# Designing a minibinder against Cytospin-A

The target is Cytospin-A, or possibly a single domain of it.

Target sequence: SQKIDITNFSSSWNDGLAFCAVLHTYLPAHIPYQELGSQDKRRNFTLAFQAAESVGIKCTLDLNEMAHTERPDWQSVMTYVTAIYKYFET

Starting binder, 67 residues: MITFDEFLERLTPKQREKFEEYLKIWKWAIRRANPDKSDEEIEEKLEELLYNPETEEYYEDQLEALQ

A model of the two together, with the target as the first chain:
């Protein structure tokens, strides 16, 4: 069931599951969260980024860069996550 | 690299206000990732995040960003 532990805004986000986790309860039809795992990073990022784009949240992260970076830039991740937060919670 | 406690000591009142908004986003993200955990458990995870060594690598950068 739960496979993620968010302890930072860098490595905790490097497999795409955290993005899916924060989006799936708002957009369940886009993200089959129960089926996802850490092994298919590109699928996870694609699902999350496409779900967010569907409601107009511009993706400021590069999928190829994220999929190949173990410690993505904290500020870049926080900027995108903040945009999601602001869209759904304000 | 500074600890969370040292980071807090350096915040101006305006920086602290901005940081508290940032904490709302952190708590929200943790809550969304852990839908079956209690509010108390979420607060415990946030505390773990704040003192995580990977987080502490970024506090000096955050002081600059919060200006």
């Amino acid at each position: 069931s739960q496979k993620i532990d968010i302890t930072n805004f860098s490595s905790s986000w490097n497999d795409g599951l955290a993005f899916c986790a924060v989006l799936h309860t708002y957009l369940p039809a886009h993200i089959p969260y129960q089926e996802l795992g850490s092994q298919d990073k590109r699928r996870n990022f694609t699902l999350a980024f496409q779900a967010a784009e569907s409601v107009g949240i511009k993706c400021t992260l590069d999928l190829n860069e994220m999929a190949h970076t173990e410690r993505p830039d904290w500020q870049s991740v926080m900027t995108y996550v903040t945009a999601i937060y602001k869209y759904f919670e304000t | 690299m500074i600890t969370f406690d040292e980071f807090l000591e350096r915040l101006t009142p305006k920086q602290r206000e901005k940081f508290e908004e940032y904490l709302k986003i952190w708590k929200w993200a943790i809550r969304r990732a852990n839908p079956d955990k209690s509010d108390e458990e979420i607060e415990e995870k946030l505390e773990e995040l704040l003192y995580n060594p990977e987080t502490e690598e970024y506090y000096e950068d955050q002081l600059e960003a919060l200006q």

The site combines a loop near the target's N-terminus, including Ile4 through Ser10, with a largely hydrophobic helical surface bearing Val22, Tyr26, Trp74, Met78, Val81 and Tyr85. The binder's second helix lies across that surface, while its third and fourth reach the loop. Every structure here, and every verdict on binding, is computed rather than measured.

## Tyrosine in place of Lys24

Q: Can you tell me whether tyrosine in place of binder Lys24 damages the modelled interface?

A: No, binding is predicted to hold. The ring rests against target Tyr85, which lysine only grazes, but brings no evident benefit. The starting design remains the running best.

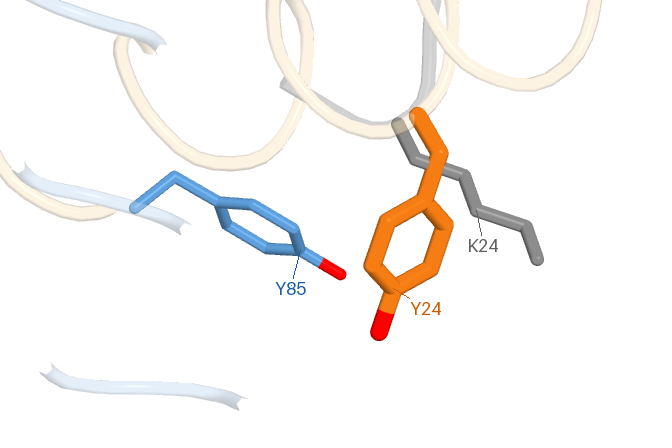
Tyrosine (orange) in place of binder Lys24 (gray), with target Tyr85 (blue). In every panel, a dashed line is a polar contact in that particular model; the discussion ignores those that don't recur across predictions.

## Lysine in place of Arg32

Q: Claim: lysine in place of Arg32 makes a better predicted binder. Agree or disagree?

A: Disagree; the prediction is about equal. Both long, positive side chains lie against target Val22 and Tyr26 and hydrogen-bond to Thr25. Arginine stays.

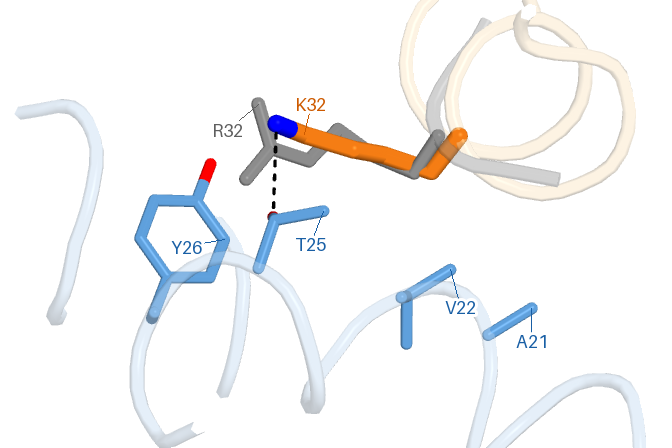
Lysine in place of Arg32, with target Val22, Thr25 and Tyr26.

## Serine in place of Arg32

Q: Rate serine in place of binder Arg32: helps, hurts, or neutral?

A: Neutral, by prediction, so arginine stays. Serine reaches target Val22 but not Thr25 or Tyr26, and binder Glu57 loses its salt bridge to target Arg71. This design apparently can spare those contacts.

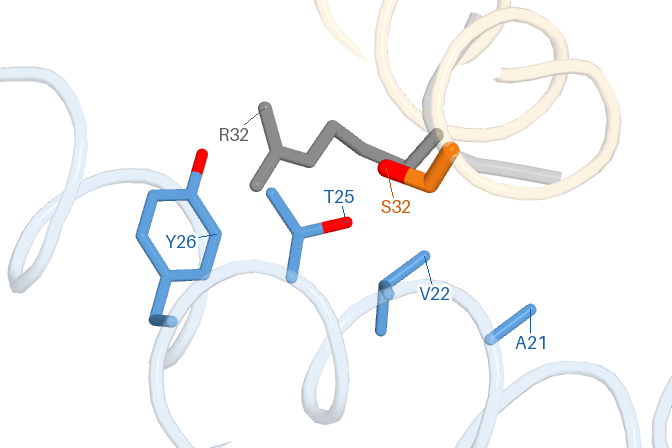
Serine in place of Arg32, with target Val22, Thr25 and Tyr26.

## Phenylalanine in place of Trp28

Q: What does phenylalanine in place of binder Trp28 do to the interaction?

A: It tightens the predicted interaction and is carried forward. This second-helix residue keeps its contacts with target Val22, Tyr26, Val81, Ile84, Tyr85 and Glu89, giving up a hydrogen bond to Tyr26. The smaller ring may let the helix settle better, since binder Ile25 now reaches target Phe9 and Val81.

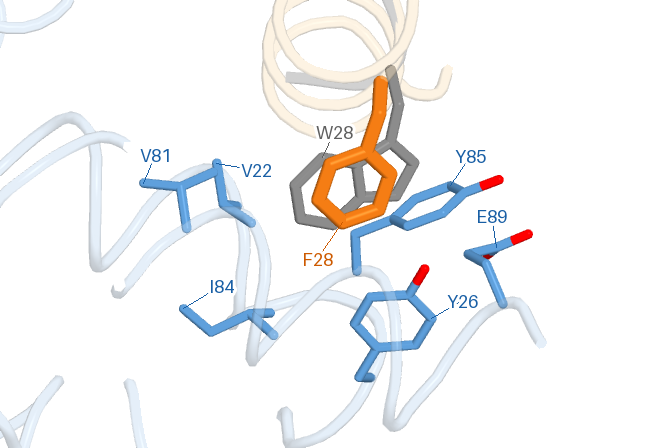
Phenylalanine in place of Trp28, with target Val22, Tyr26, Val81, Ile84, Tyr85 and Glu89.

## Phenylalanine in place of Leu49

Q: Would one expect weaker binding with phenylalanine in place of binder Leu49?

A: Yes, weaker binding than the running best is expected. From the third helix, leucine skims target Ile6 and Thr7; phenylalanine presses against both and Asn8. Its bulk may disturb the loop, as binder Trp26 loses a hydrogen bond to the target's Ile6 backbone.

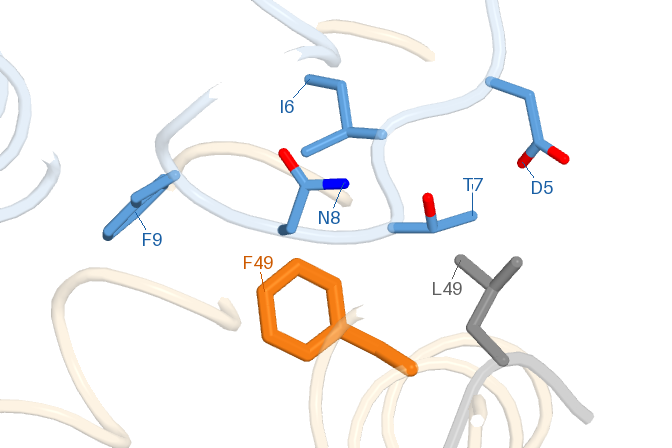
Phenylalanine in place of Leu49, with target Asp5 through Phe9.

## Lysine in place of Tyr22

Q: Does lysine in place of binder Tyr22 damage the modelled interface?

A: Yes, predicted binding suffers. Tyrosine, on the second helix, covers target Phe9, Trp74 and Met78, whereas lysine finds no lasting partner. A flexible, charged chain probably suits this greasy patch poorly.

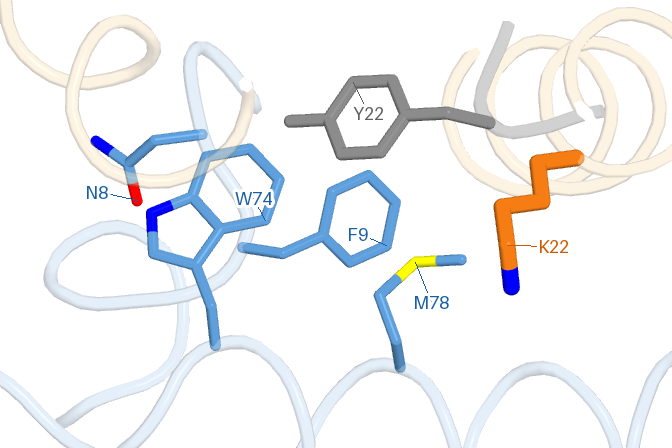
Lysine in place of Tyr22, with target Phe9, Trp74 and Met78.

## Lysine in place of Arg32, alongside Phe28

Q: Claim: with Phe28 in the binder, lysine in place of Arg32 improves predicted binding. Agree or disagree?

A: Disagree; it is now predicted to bind worse. Lysine still lies against target Val22 and Tyr26, but hydrogen-bonds to Tyr26 instead of Thr25. A substitution tolerated in one design can be costly once a neighbour changes.

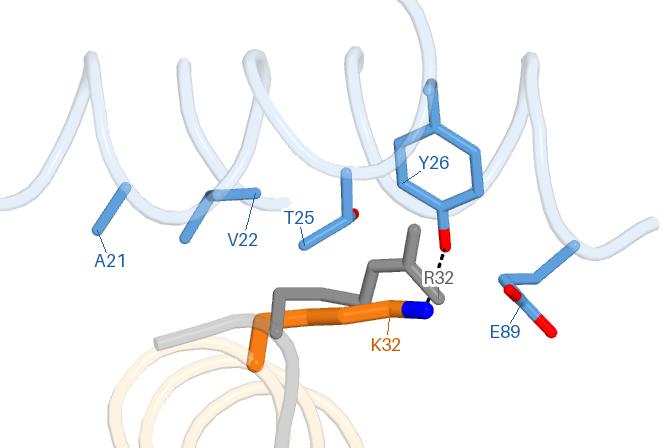
Lysine in place of Arg32, with target Val22, Thr25, Tyr26 and Glu89.

## Glutamine in place of Ile25

Q: Rate glutamine in place of binder Ile25: helps, hurts, or neutral?

A: It hurts predicted binding badly. Isoleucine, on the second helix, nestles among target Phe9, Met78, Val81, Thr82 and Tyr85. Glutamine keeps only Thr82, and its new hydrogen bond there apparently cannot repay the lost hydrophobic packing.

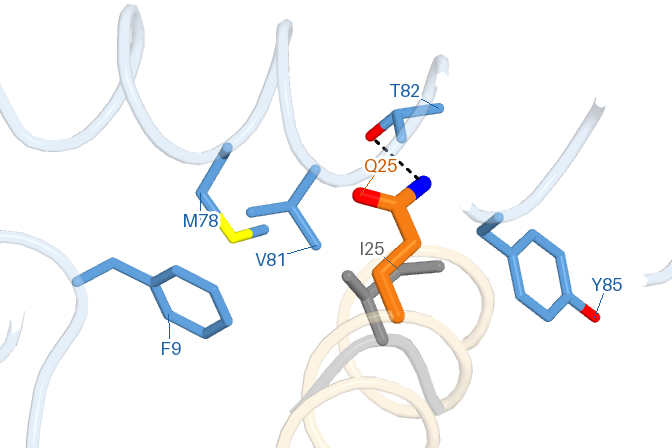
Glutamine in place of Ile25, with target Phe9, Met78, Val81, Thr82 and Tyr85.

## Methionine in place of Arg32

Q: What does methionine in place of binder Arg32 do to the interaction?

A: It greatly loosens the predicted interaction. Methionine touches target Val22, Thr25 and Tyr26 but loses the hydrogen bond to Thr25. Serine loses it harmlessly beside binder Trp28, so perhaps that bond matters more beside Phe28, which makes none of its own.

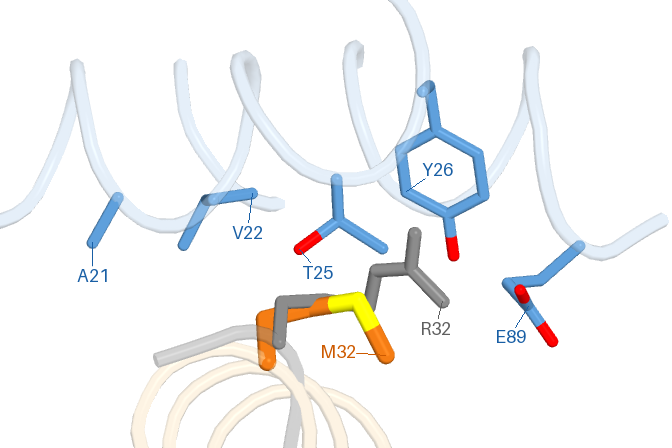
Methionine in place of Arg32, with target Val22, Thr25 and Tyr26.

## Phenylalanine in place of Tyr58

Q: Would one expect weaker binding with phenylalanine in place of binder Tyr58?

A: Yes, weaker binding is expected. This fourth-helix tyrosine contacts target Asn8, Ser10 and Arg71 and hydrogen-bonds to Ser11. Phenylalanine meets only target Trp74, suggesting that the hydroxyl helps hold the ring by the loop.

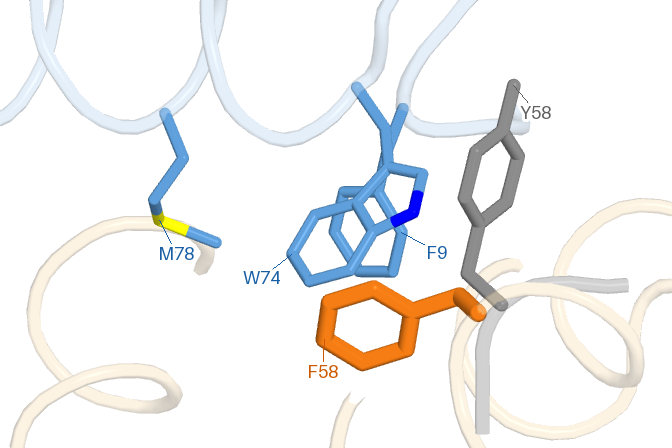
Phenylalanine in place of Tyr58, the old binder overlaid on the new pose, with target Phe9, Trp74 and Met78.

## Glutamate in place of Ile30

Q: Can you tell me whether glutamate in place of binder Ile30 damages the modelled interface?

A: No, predicted binding holds, and the running best stands. Either side chain only brushes target Ile6, so this second-helix position seems peripheral enough to accept a charge.

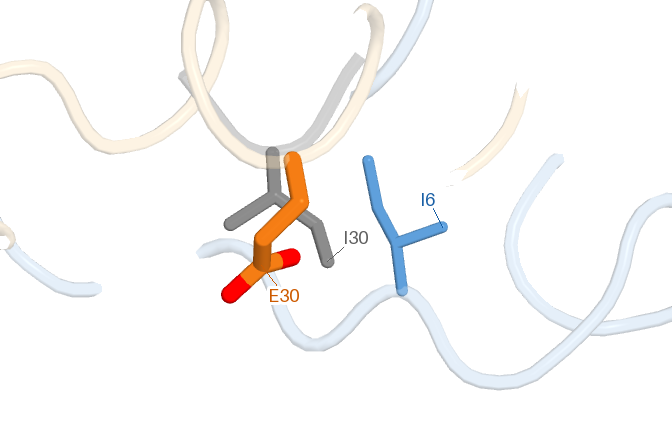
Glutamate in place of Ile30, with target Ile6.

## Methionine in place of Gln62

Q: Claim: methionine in place of Gln62 makes a better predicted binder. Agree or disagree?

A: Agree; it is predicted to bind far better, and joins Phe28 in the running best. Both residues lean from the fourth helix onto target Trp74, but a nonpolar thioether plausibly suits that ring better than an amide does. Wider shifts may contribute: binder Trp26 trades target Ile6 and Thr7 for Met78, and binder Ala29 reaches target Phe9.

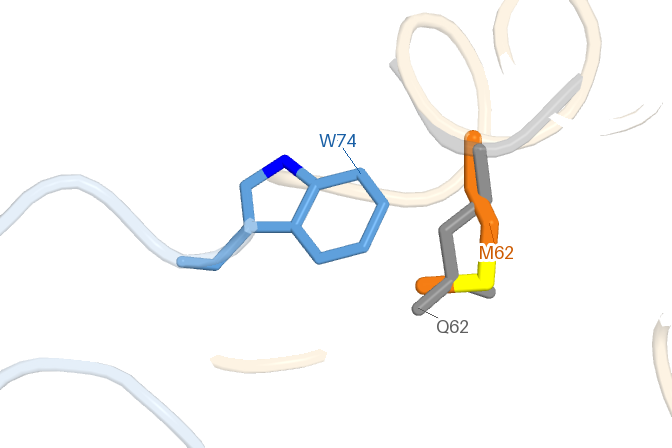
Methionine in place of Gln62, the old binder overlaid on the new pose, with target Trp74.

## Glutamine in place of Glu57

Q: Rate glutamine in place of binder Glu57: helps, hurts, or neutral?

A: Neutral, as computed, so glutamate stays. Removing this fourth-helix charge breaks the salt bridge to target Arg71. Such pairs often contribute little when water competes for them.

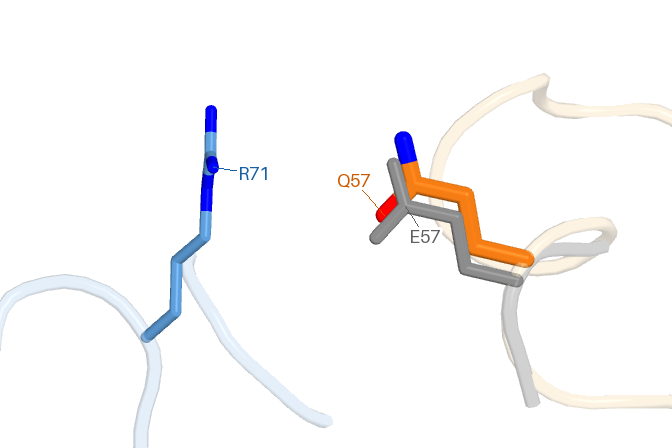
Glutamine in place of Glu57, with target Arg71.

## Asparagine in place of Thr55

Q: What does asparagine in place of binder Thr55 do to the interaction?

A: It tightens the predicted interaction and is carried forward. Threonine, on the fourth helix, scarcely reaches target Thr7 and Asn8. Asparagine hydrogen-bonds to the target backbone at Thr7 and Phe9 and lies against Asn8 and Phe9. Its amide, both donor and acceptor, seems well matched to this loop.

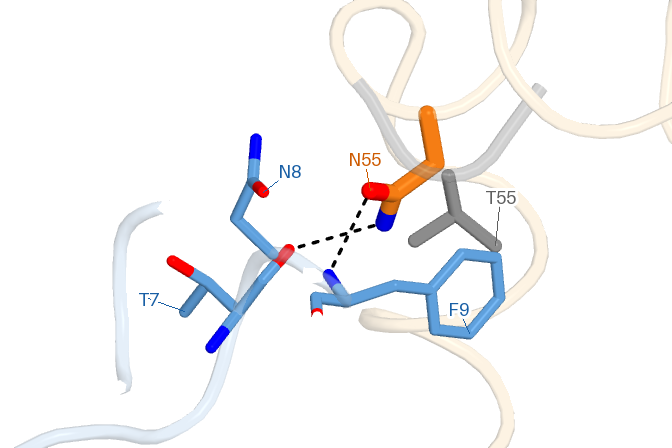
Asparagine in place of Thr55, with target Thr7, Asn8 and Phe9.

## Methionine in place of Tyr58

Q: Would one expect weaker binding with methionine in place of binder Tyr58?

A: Yes, much weaker binding is expected. Tyrosine now spans target Phe9, Ser10 and Trp74; methionine keeps only Trp74. Like phenylalanine, it lets go of the loop, suggesting that tyrosine's reach to it matters.

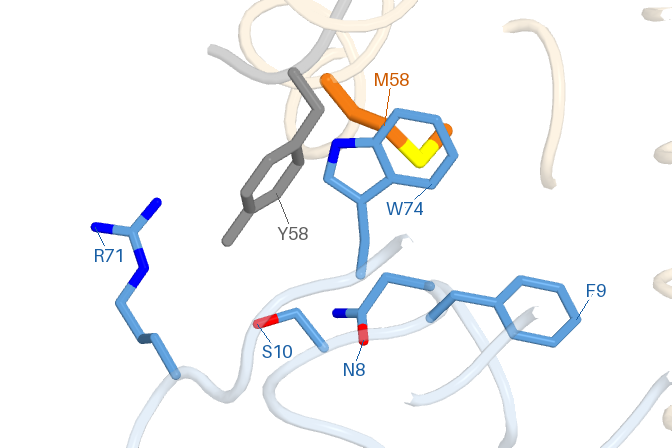
Methionine in place of Tyr58, with target Phe9, Ser10 and Trp74.

## Arginine in place of Leu49

Q: Does arginine in place of binder Leu49 damage the modelled interface?

A: Yes, predicted binding suffers severely. Leucine now rests on target Thr7, Asn8 and Phe9. Arginine keeps only Thr7 of these, adding a hydrogen bond to the target's Ile6 backbone and a salt bridge to Asp5. Binder Lys45 loses its own bridge to that aspartate, so packing seems to be sacrificed for little gain.

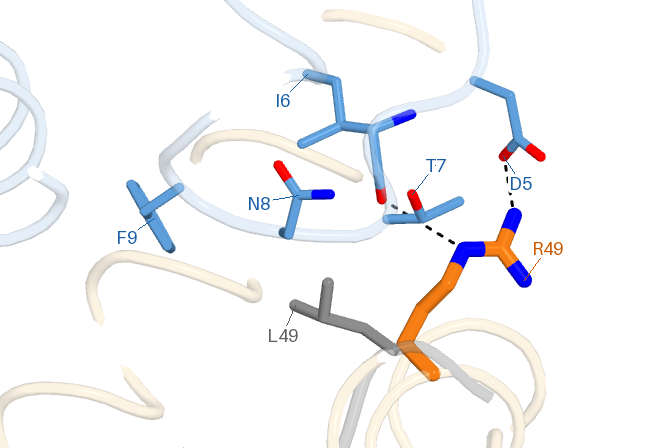
Arginine in place of Leu49, with target Asp5 through Phe9.

## Tyrosine in place of Trp26

Q: Claim: tyrosine in place of binder Trp26 improves predicted binding. Agree or disagree?

A: Disagree; the prediction is about equal, and tryptophan stays. Either ring covers target Phe9 and Met78 from the second helix, so a smaller aromatic appears sufficient.

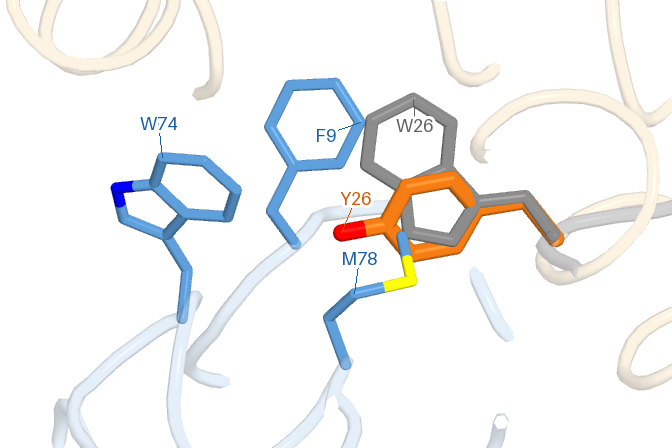
Tyrosine in place of binder Trp26, with target Phe9, Trp74 and Met78.

## Asparagine in place of Leu49

Q: Rate asparagine in place of binder Leu49: helps, hurts, or neutral?

A: It hurts predicted binding. Asparagine keeps target Thr7 and hydrogen-bonds to the Ile6 backbone, but abandons Asn8 and Phe9. As with arginine, a polar contact seems a poor exchange for leucine's fit.

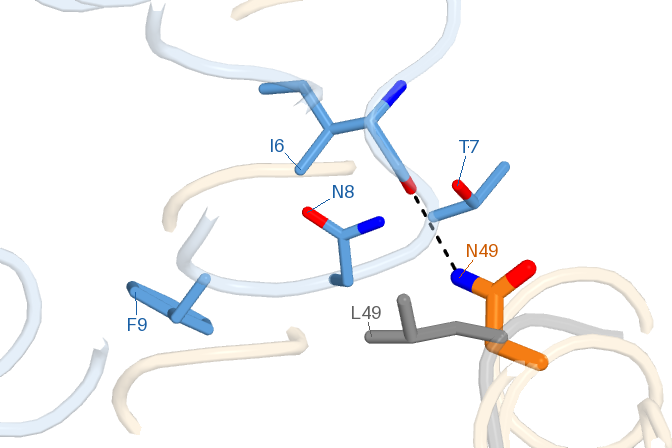
Asparagine in place of Leu49, with target Ile6 through Phe9.

## The overall best design

The best design has phenylalanine in place of Trp28, asparagine in place of Thr55 and methionine in place of Gln62. It is predicted to bind far better than the start, with a confidently modelled interface.

Final sequence: MITFDEFLERLTPKQREKFEEYLKIWKFAIRRANPDKSDEEIEEKLEELLYNPENEEYYEDMLEALQ

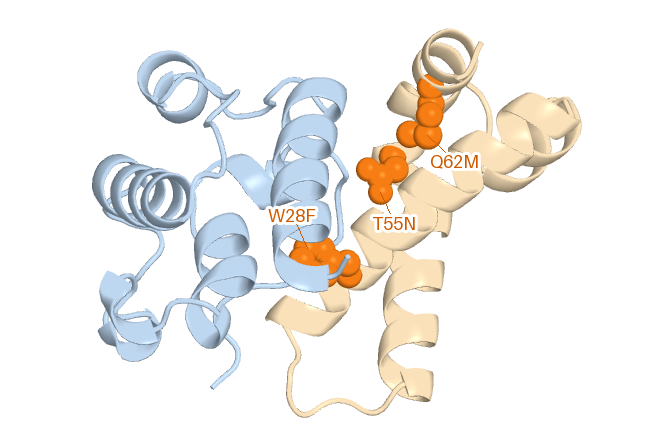
The final complex, target pale blue and binder pale orange, with the substituted side chains as orange spheres.

## What this target wants

On the binder's second helix, the predictions favor hydrophobic side chains: Tyr22 and Ile25 around target Met78, an aromatic at position 26 against target Phe9, and phenylalanine over tryptophan at position 28. Alongside Phe28, they favor Arg32, bonded to target Thr25.

Along the target's loop, they favor a medium-sized nonpolar leucine at binder position 49 and a backbone-bonding asparagine at 55. Binder Tyr58 links that loop to target Trp74, against which methionine at binder position 62 is preferred to glutamine.

The predictions tolerate the substitutions tried at binder positions 24, 30 and 57. They disfavor extra bulk at 49, replacing Tyr58, and trading packing for polar or charged groups at 22, 25 or 49, even where a new hydrogen bond appears.